User: How can an antibody grip a site that mixes exposed greasy side chains, backbone polar groups and charges? The target is the putative pre-16S rRNA nuclease of Streptococcus pneumoniae.

Target: MRIMGLDVGSKTVGVAISDPLGFTAQGLEIIQINEEQGQFGFDRVKELVDTYKVERFVVGLPKNMNNTSGPRVEASQAYGAKLEEFFGLPVDYQDERLTTVAAERMLIEQADISRNKRKKVIDKLAAQLILQNYLDRKF

Starting Fv: VH: EVQLVQSGAEVKKPGESLKISCKGSGYTFTIYHIGWVRQMPGKGLEWMGIIDPGSSVTRYSPSFQGQVTISADKSITTAYLQWSSLKASDTAMYYCARIAGRNRFDYWGQGTLVTVSS VL: DIVMTQTPLSSPVTLGQPASISCRSSQSLLALLGRQRLSWLQQRPGQPPRLLIYDASNRASGVPDRFSGSGAGTDFTLKISRVEAEDVGVYYCMQSRELPFTFGGGTKVEIK

The predicted pose of the binder on its target:
């Protein structure tokens, strides 16, 4: 089962993909978007869905640490609703509070990555951690 | 109630083919993986391989790759383990197990004893 | 392949006394998100295996609290706080950090 994990931000969408058994998540790419101008990267998502034969989406929910929902949670849910509408595929949501902490700790342990490279690594890693947490819990 | 019911014991000669079954019930068959485990007489457990019945994707332990075939028929909620040519060293107990998450072997079949002797 | 080594091979125990089983892996079982990918299985005489512990320390549903798992990295322990007659059998550790999944050689628990 090919599952795509998504870390939806205002300027980027981090993408991860599972192996065919759904055991292991791998960071795939970062899609550049412009939320303010209504550019959400769905054309690129379609290419990836077709290439990998994706059967399900998992969208991260960036809740506040006090378990409340802010504007980013609403934006992520809206993105997921459009994914379901456009692709006719099921969409699940994954709380990403602990995955963000884990991503930051992993980068602290890896020395001296440049700021620009660090941002790209964080975004891919966040999508990978969102998807991996889903895979570990669902099956 | 979740159950995995395996086919009955088999007595075979070397060179014969065999297909044993594992029928799942009490759950949605296609959302859980099925694993196969060998236990040779008086020995420990060996992981043979796994199938996702929904997609038919399989993976084998290297020790069993090319030695057995794992398959499933989702219309009758049944997984299979198959040999094209049995050897005496295939004498063992064979278990199927349902896999929740990536590694929770939470329900097991009763086992199928396969005896291969001339 | 990750090699799993169990000790002891046999653990005769007086009823009501504790038992402790060690499992050591040839590689770290620490996975992404901090999970320790080790399970413990129980096989009573004449029965299929039964899941006791997953992710090193989580008891499976219906498993009595006298069973506990601990450990990290390459060194893991299953403890039975007070052995009962129904605890007789062979105990296996299993790693699921990577394919192929591999088992320890087993530890026989018996009443002396």
């Amino acid at each position: 089962m090919r599952i795509m994990g998504l870390d939806v931000g205002s300027k980027t969408v981090g993408v991860a993909i599972s192996d065919p058994l759904g055991f292991t998540a791998q960071g795939l790419e970062i899609i550049q978007i412009n939320e303010e101008q209504g550019q959400f990267g769905f054309d690129r998502v379609k290419e990836l869905v077709d290439t990998y034969k994706v059967e399900r989406f998992v969208v991260g929910l960036p809740k506040n640490m006090n378990n409340t929902s802010g504007p980013r949670v609403e934006a992520s849910q809206a993105y997921g609703a459009k994914l379901e509408e456009f692709f006719g595929l099921p969409v699940d949501y994954q709380d990403e509070r602990l995955t963000t902490v884990a991503a930051e700790r992993m980068l602290i342990e890896q020395a001296d990555i440049s700021r620009n490279k660090r941002k790209k690594v964080i975004d891919k890693l966040a999508a990978q951690l969102i998807l991996q947490n889903y895979l570990d819990r669902k099956f | 109630e979740v159950q995995l019911v395996q086919s009955g014991a088999e007595v075979k000669k070397p060179g014969e083919s065999l297909k044993i079954s594992c029928k799942g019930s009490g759950y949605t068959f296609t959302i859980y993986h099925i694993g196969w485990v060998r236990q040779m007489p008086g020995k420990g457990l060996e992981w043979m391989g796994i199938i996702d019945p929904g997609s038919s994707v399989t993976r084998y332990s290297p020790s069993f790759q090319g030695q057995v075939t794992i398959s499933a028929d989702k219309s009758i909620t049944t997984a299979y383990l198959q040999w094209s040519s049995l050897k005496a060293s295939d004498t063992a107990m064979y278990y199927c197990a349902r896999i929740a998450g990536r590694n929770r072997f939470d329900y097991w079949g009763q086992g199928t004893l396969v005896t291969v002797s001339s | 392949d990750i090699v799993m080594t169990q000790t002891p091979l046999s653990s005769p125990v007086t009823l009501g006394q504790p038992a402790s089983i060690s499992c050591r892996s040839s590689q770290s079982l620490l996975a992404l998100l901090g999970r320790q990918r080790l399970s413990w299985l129980q096989q009573r005489p004449g029965q299929p295996p039964r899941l006791l512990i997953y992710d090193a320390s989580n008891r499976a549903s219906g498993v009595p609290d006298r069973f506990s798992g601990s450990g990290a990295g390459t060194d893991f322990t299953l403890k039975i706080s007070r052995v009962e007659a129904e605890d007789v059998g062979v105990y296996y550790c299993m790693q699921s950090r990577e394919l192929p999944f591999t088992f320890g050689g087993g530890t026989k628990v018996e009443i002396k």

Expert: It has to cover the nonpolar surface while offering partners to the polar groups it buries. The target presents a loop bearing Pro20, Leu21 and Phe23, a helical stretch from Gln128 to Lys138 that includes Asp136, and the terminal Phe139. Initially, the heavy chain meets the loop and terminus, while the light chain mainly meets the helix. Numbering is sequential along each chain. All structures and outcomes here are computed, so experiments might tell a different story.

User: What does heavy Arg59→Tyr do?

Expert: It is predicted to be tolerated, with no gain, so the starting design remains the baseline. In CDR-H2, arginine rests against target Leu21, whereas tyrosine only grazes it. Heavy Ile31 picks up contact with target Phe139.

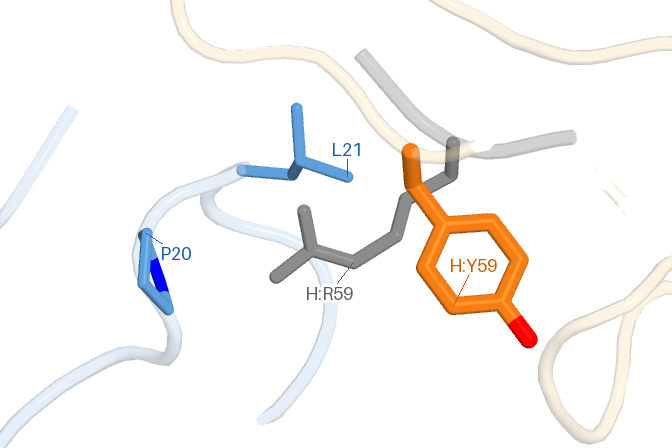
Heavy Arg59→Tyr, with the old side chain gray, the new one orange, and target Pro20 and Leu21 blue. Only one of the repeated predictions is pictured each time, with dashes for its possible hydrogen bonds; some don't hold up in repeat predictions, and the text doesn't count them.

User: And heavy Ser55→Ala + heavy Gly101→Ala?

Expert: This variant is superior by the score and becomes the baseline. In CDR-H3, heavy Ala101 packs against target Phe139, where glycine makes a backbone hydrogen bond. Heavy position 55 only brushes target Met1 either way. Added nonpolar contact may help, but several neighboring contacts shift, and neither substitution is tested alone.

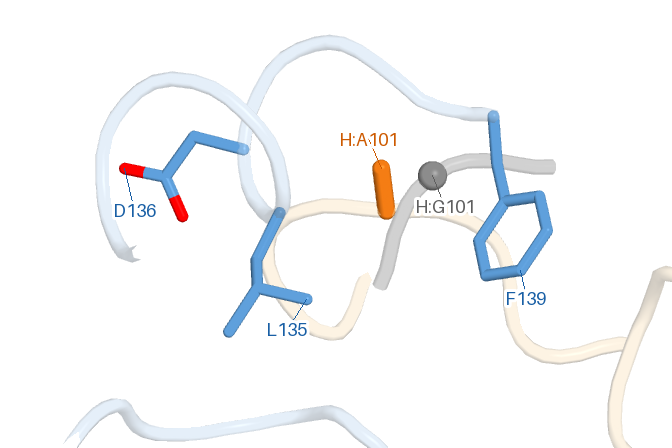
Heavy Gly101→Ala beside target Leu135, Asp136 and Phe139.

User: What about heavy Asn103→Arg?

Expert: It is expected to enhance affinity and is carried forward. This CDR-H3 residue keeps its packing against target Phe23 and adds a hydrogen bond to that residue's backbone. Arginine's length probably lets it lie along the ring while reaching a polar partner.

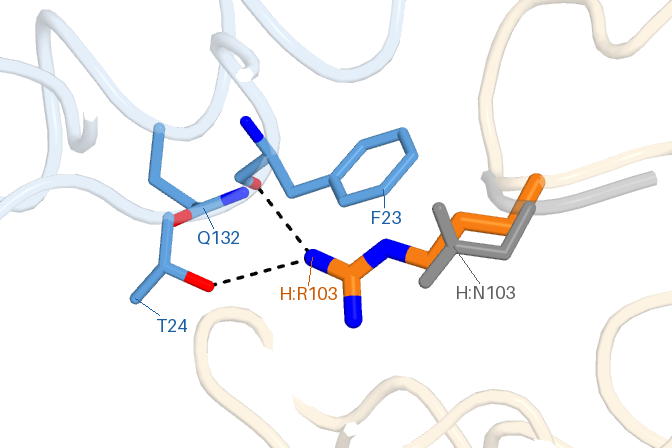
Heavy Asn103→Arg with target Phe23, Thr24 and Gln132.

User: How does light Leu33→His fare?

Expert: It is computed to be unfavorable, so leucine stays. In CDR-L1, histidine keeps the contacts with target Leu129, Gln132 and Asn133 and adds a hydrogen bond to Asn133. However, heavy Ala101 and Arg102 lose packing on target Phe139 and Asp136, respectively. Those losses, or the cost of burying a polar ring, may outweigh the new bond.

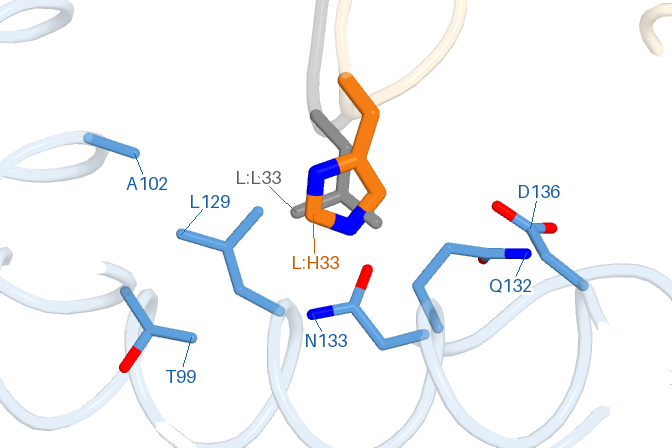
Light Leu33→His near target Leu129, Gln132 and Asn133.

User: What happens with heavy His33→Leu?

Expert: The variant is far less likely to bind, by the model, and is dropped. This CDR-H1 histidine touches target Phe23 and hydrogen-bonds to the backbone of target Leu21. Leucine packs against target Phe23 and Phe139, but its side chain cannot make that bond, suggesting that greasy contact alone is insufficient here.

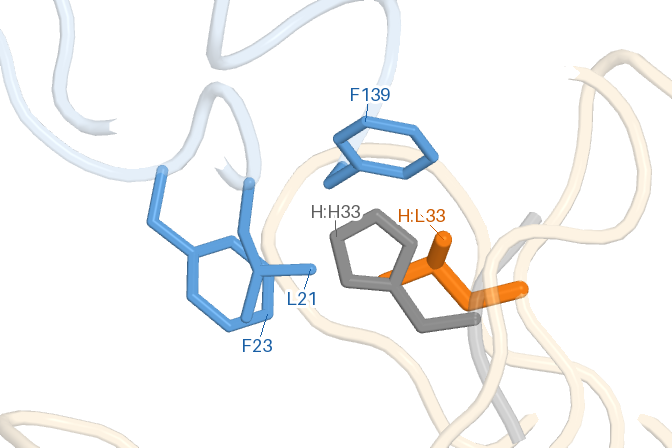
Heavy His33→Leu among target Leu21, Phe23 and Phe139.

User: And heavy Arg102→Lys?

Expert: It is about level by the score, leaving the baseline unchanged. Arginine lies against target Asp136, while lysine only skims Asp136 and Phe139. Light Arg35 gains packing on target Asp136, which may compensate.

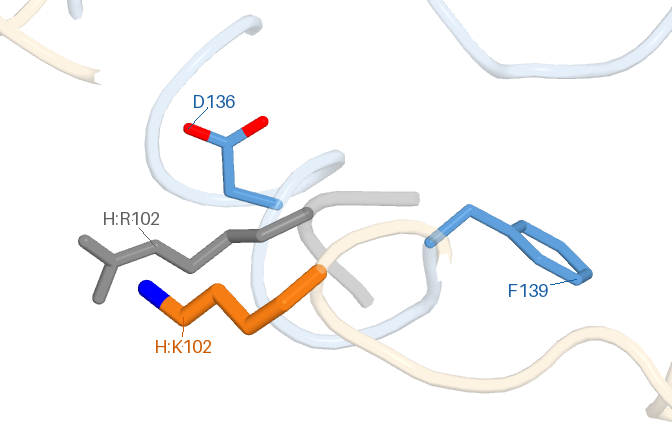
Heavy Arg102→Lys beside target Asp136 and Phe139.

User: What of heavy His33→Met + light Arg35→His?

Expert: The pair is predicted to be severely damaging and is set aside. In the baseline, heavy His33 bonds to the target Leu21 backbone and light Arg35 forms a salt bridge with target Asp136. The variant cannot be placed reliably, so its contacts are unknown.

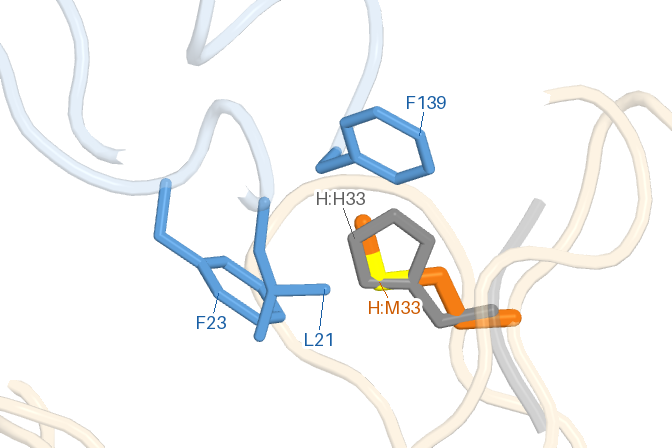
Heavy His33→Met with target Leu21, Phe23 and Phe139.

User: What does heavy Val57→Tyr change?

Expert: Expected affinity hardly moves, and valine is retained. Both side chains cover target Pro20 and Leu21 from CDR-H2, though light Leu33 loses contact with target Leu129. There seems to be room for a ring, without any reward for it.

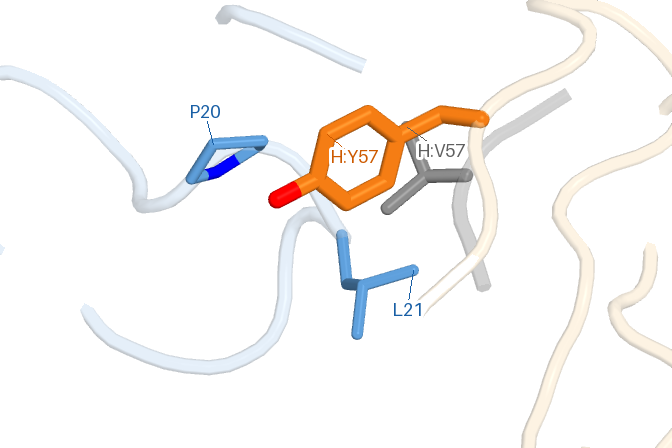
Heavy Val57→Tyr next to target Pro20 and Leu21.

User: And heavy His33→Met alone?

Expert: It is far inferior by the score, so histidine stays. No dependable binding geometry emerges. Methionine presumably cannot replace the hydrogen bond to target Leu21, and this substitution could by itself account for the result of its earlier pairing with light Arg35→His.

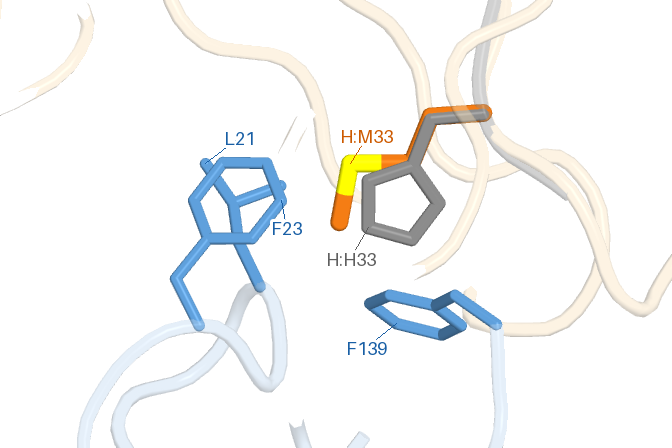
Heavy His33→Met laid onto the baseline pose, with target Leu21, Phe23 and Phe139.

User: How about heavy Ala101→Val + light Leu32→Met?

Expert: Together they are expected to reduce affinity, and neither is kept. Heavy Val101 retains alanine's contact with target Phe139 but loses the one with Asp136. Light Met32 adds target Met106 to leucine's contacts with Gln128, Leu129 and Gln132, while light Leu33 slips off target Leu129. Branched valine may fit poorly, but either substitution could be responsible.

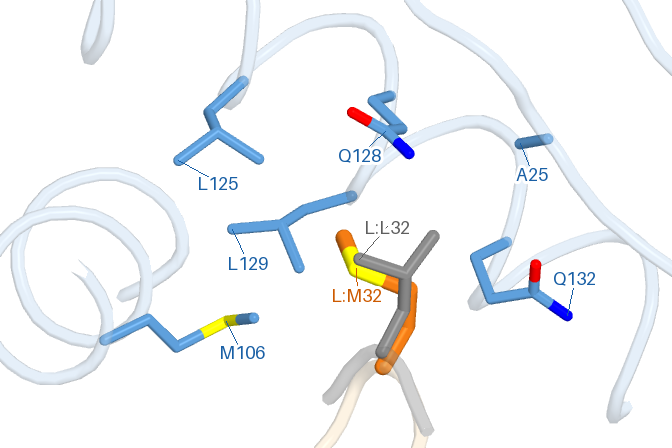
Light Leu32→Met near target Met106, Gln128, Leu129 and Gln132.

User: And heavy Ala101→His + light Arg35→Lys?

Expert: This variant is inferior by the score, and the baseline holds. Heavy His101 touches target Phe139 but no longer Asp136, and light Lys35 loses arginine's salt bridge to that aspartate. Both loosen contact with the same target residue, a plausible cause that cannot be assigned to either alone.

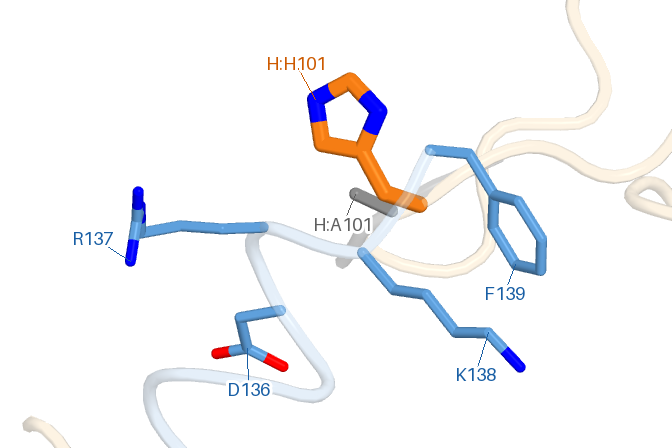
Heavy Ala101→His beside target Asp136, Arg137, Lys138 and Phe139.

User: What comes of heavy His33→Phe + heavy Arg103→Lys?

Expert: The combination is computed to be strongly unfavorable and is discarded. The original residues hydrogen-bond to the target backbone at Leu21 and Phe23, while the variant has no trustworthy arrangement to inspect. Earlier results make the loss of histidine a likely cause, leaving lysine's effect unresolved.

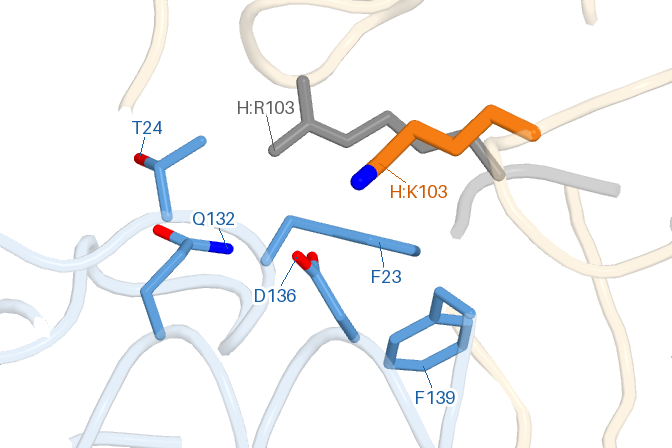
Heavy Arg103→Lys with target Phe23, Thr24, Gln132, Asp136 and Phe139.

User: What about heavy Asp52→Asn + light Arg37→Lys?

Expert: These are predicted to be tolerated, without improving the baseline, and are not adopted. Heavy position 52 stays at the fringe of target Leu21. Light Lys37 gives up the salt bridge to target Asp136, but heavy Arg102 and Arg103 gain backbone hydrogen bonds with target Asp136 and Phe139, possibly offsetting the loss.

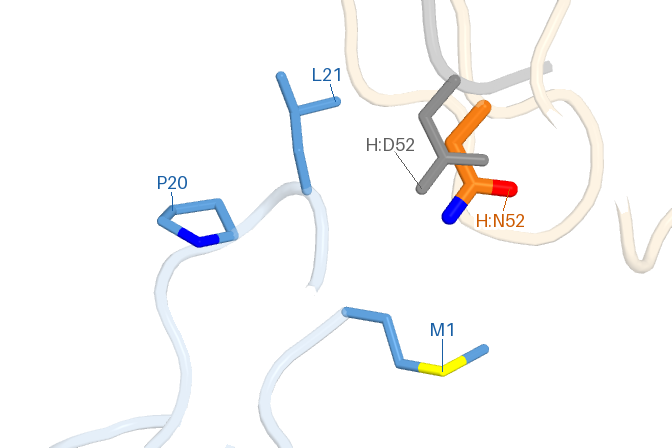
Heavy Asp52→Asn near target Met1, Pro20 and Leu21.

User: And heavy Ile31→Asp?

Expert: It is predicted to be advantageous and joins the baseline. Either CDR-H1 residue scarcely reaches target Phe139, so direct contact does not explain the gain. Elsewhere, heavy Ala101, Arg102 and Arg103 gain backbone hydrogen bonds with target Lys138, Asp136 and Phe139, respectively, while some packing is lost. The benefit may come indirectly, through how CDR-H3 settles.

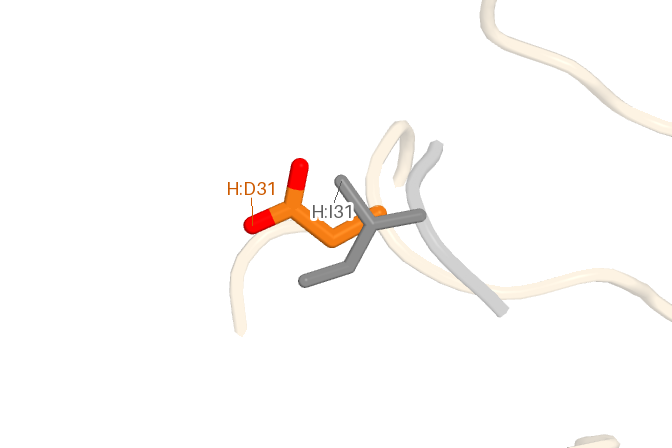
Heavy Ile31→Asp, with no target residue close enough to be drawn.

User: How does heavy Ala55→Ser + light Gly34→Asn compare?

Expert: It is about as likely to bind, by the model, so the baseline stands. Serine loosens alanine's contact with target Met1, and light position 34 has no consistent target partner either way. This hints that heavy Ala55 matters little.

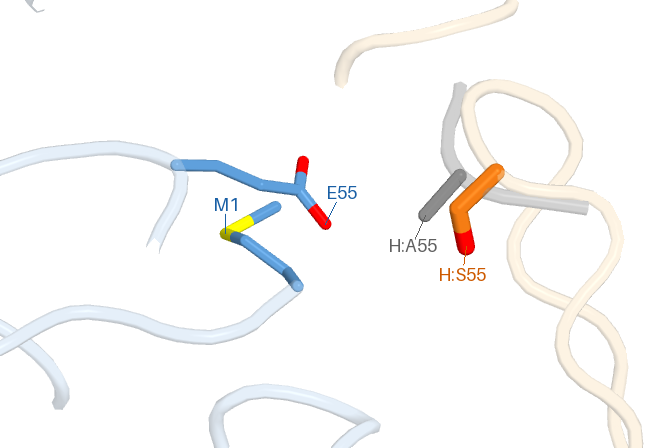
Heavy Ala55→Ser beside target Met1 and Glu55.

User: What happens with heavy Tyr32→Leu + heavy His33→Trp?

Expert: The pair is expected to reduce affinity sharply and is not kept. Heavy Tyr32 only grazes target Phe139, whereas heavy His33 bonds to target Leu21 and nestles against Leu21, Phe23 and Phe139. The variant's placement is uncertain. Tryptophan may be too bulky to reproduce histidine's bond, although its effect is not isolated.

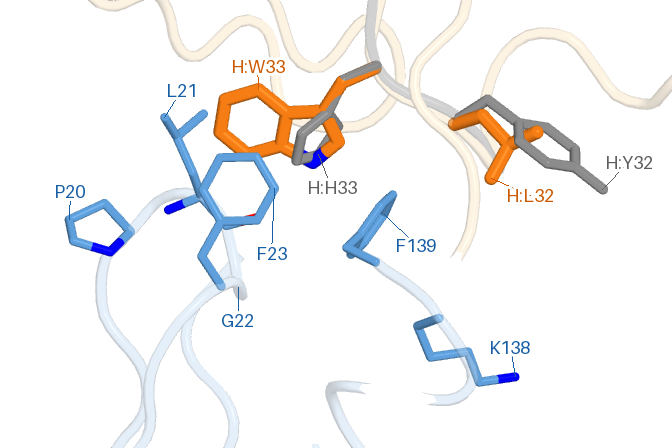
Heavy Tyr32→Leu + heavy His33→Trp laid onto the baseline pose, near target Leu21, Phe23 and Phe139.

User: And heavy Arg103→Tyr?

Expert: It is computed to be highly unfavorable, so arginine remains. Tyrosine still packs against target Phe23 and finds a hydrogen bond to Thr24, but the bonds to the target backbone at Phe23 and Phe139 disappear. Heavy Ala101 also loses its bond to target Lys138. An aromatic ring apparently cannot make up for that network.

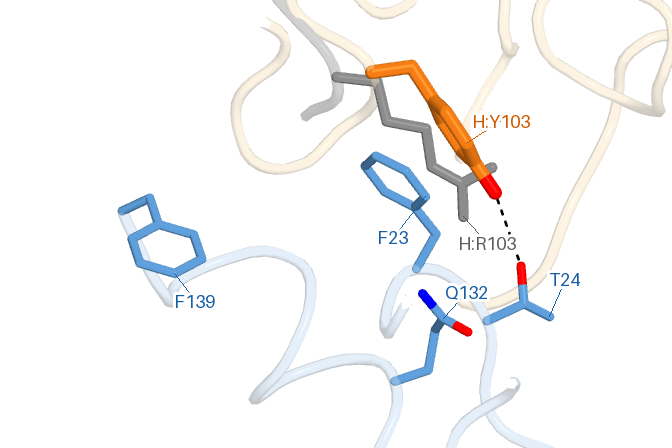
Heavy Arg103→Tyr with target Phe23, Thr24, Gln132 and Phe139.

User: Which design is best overall?

Expert: The one carrying heavy Ile31→Asp + heavy Ser55→Ala + heavy Gly101→Ala + heavy Asn103→Arg. It is far superior to the start by the score, and its predicted interface is moderately confident.

Final Fv: VH: EVQLVQSGAEVKKPGESLKISCKGSGYTFTDYHIGWVRQMPGKGLEWMGIIDPGASVTRYSPSFQGQVTISADKSITTAYLQWSSLKASDTAMYYCARIAARRRFDYWGQGTLVTVSS VL: DIVMTQTPLSSPVTLGQPASISCRSSQSLLALLGRQRLSWLQQRPGQPPRLLIYDASNRASGVPDRFSGSGAGTDFTLKISRVEAEDVGVYYCMQSRELPFTFGGGTKVEIK

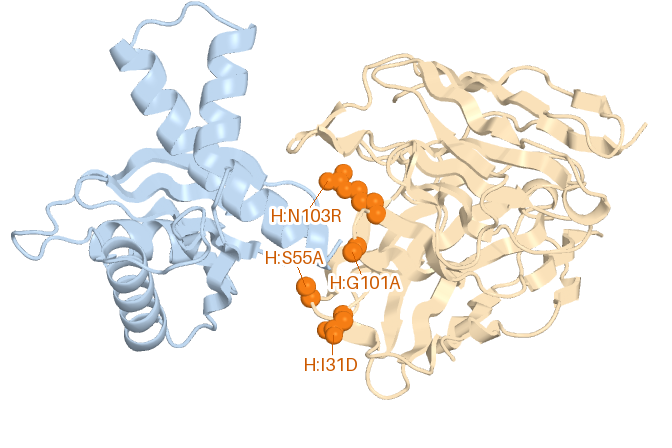
The whole final complex, with the target pale blue, the binder pale orange, and side chains that differ from the start as orange spheres.

User: So what does this target want from a binder?

Expert: The predictions favor side chains that pack around target Phe23 while hydrogen-bonding to its loop's backbone, above all heavy His33 and heavy Arg103. Heavy Ile50, heavy Ile99 and light Phe101 complete the nonpolar surround. At the target's terminus, they favor backbone pairing with heavy positions 101 to 103, seen with a small alanine at heavy 101 and aspartate at heavy 31. Along the helix, the preferred design keeps nonpolar light Leu32 and Leu33, with light Arg35 and Arg37 facing target Asp136, though the light Arg37 bridge appears dispensable in one paired variant.

Heavy positions 57, 59 and 102 accept the alternatives tried. The predictions argue against replacing heavy His33, or placing tyrosine at heavy 103 or histidine at light 33. More tentatively, since those substitutions come in pairs, they disfavor enlarging heavy Ala101 or replacing light Arg35.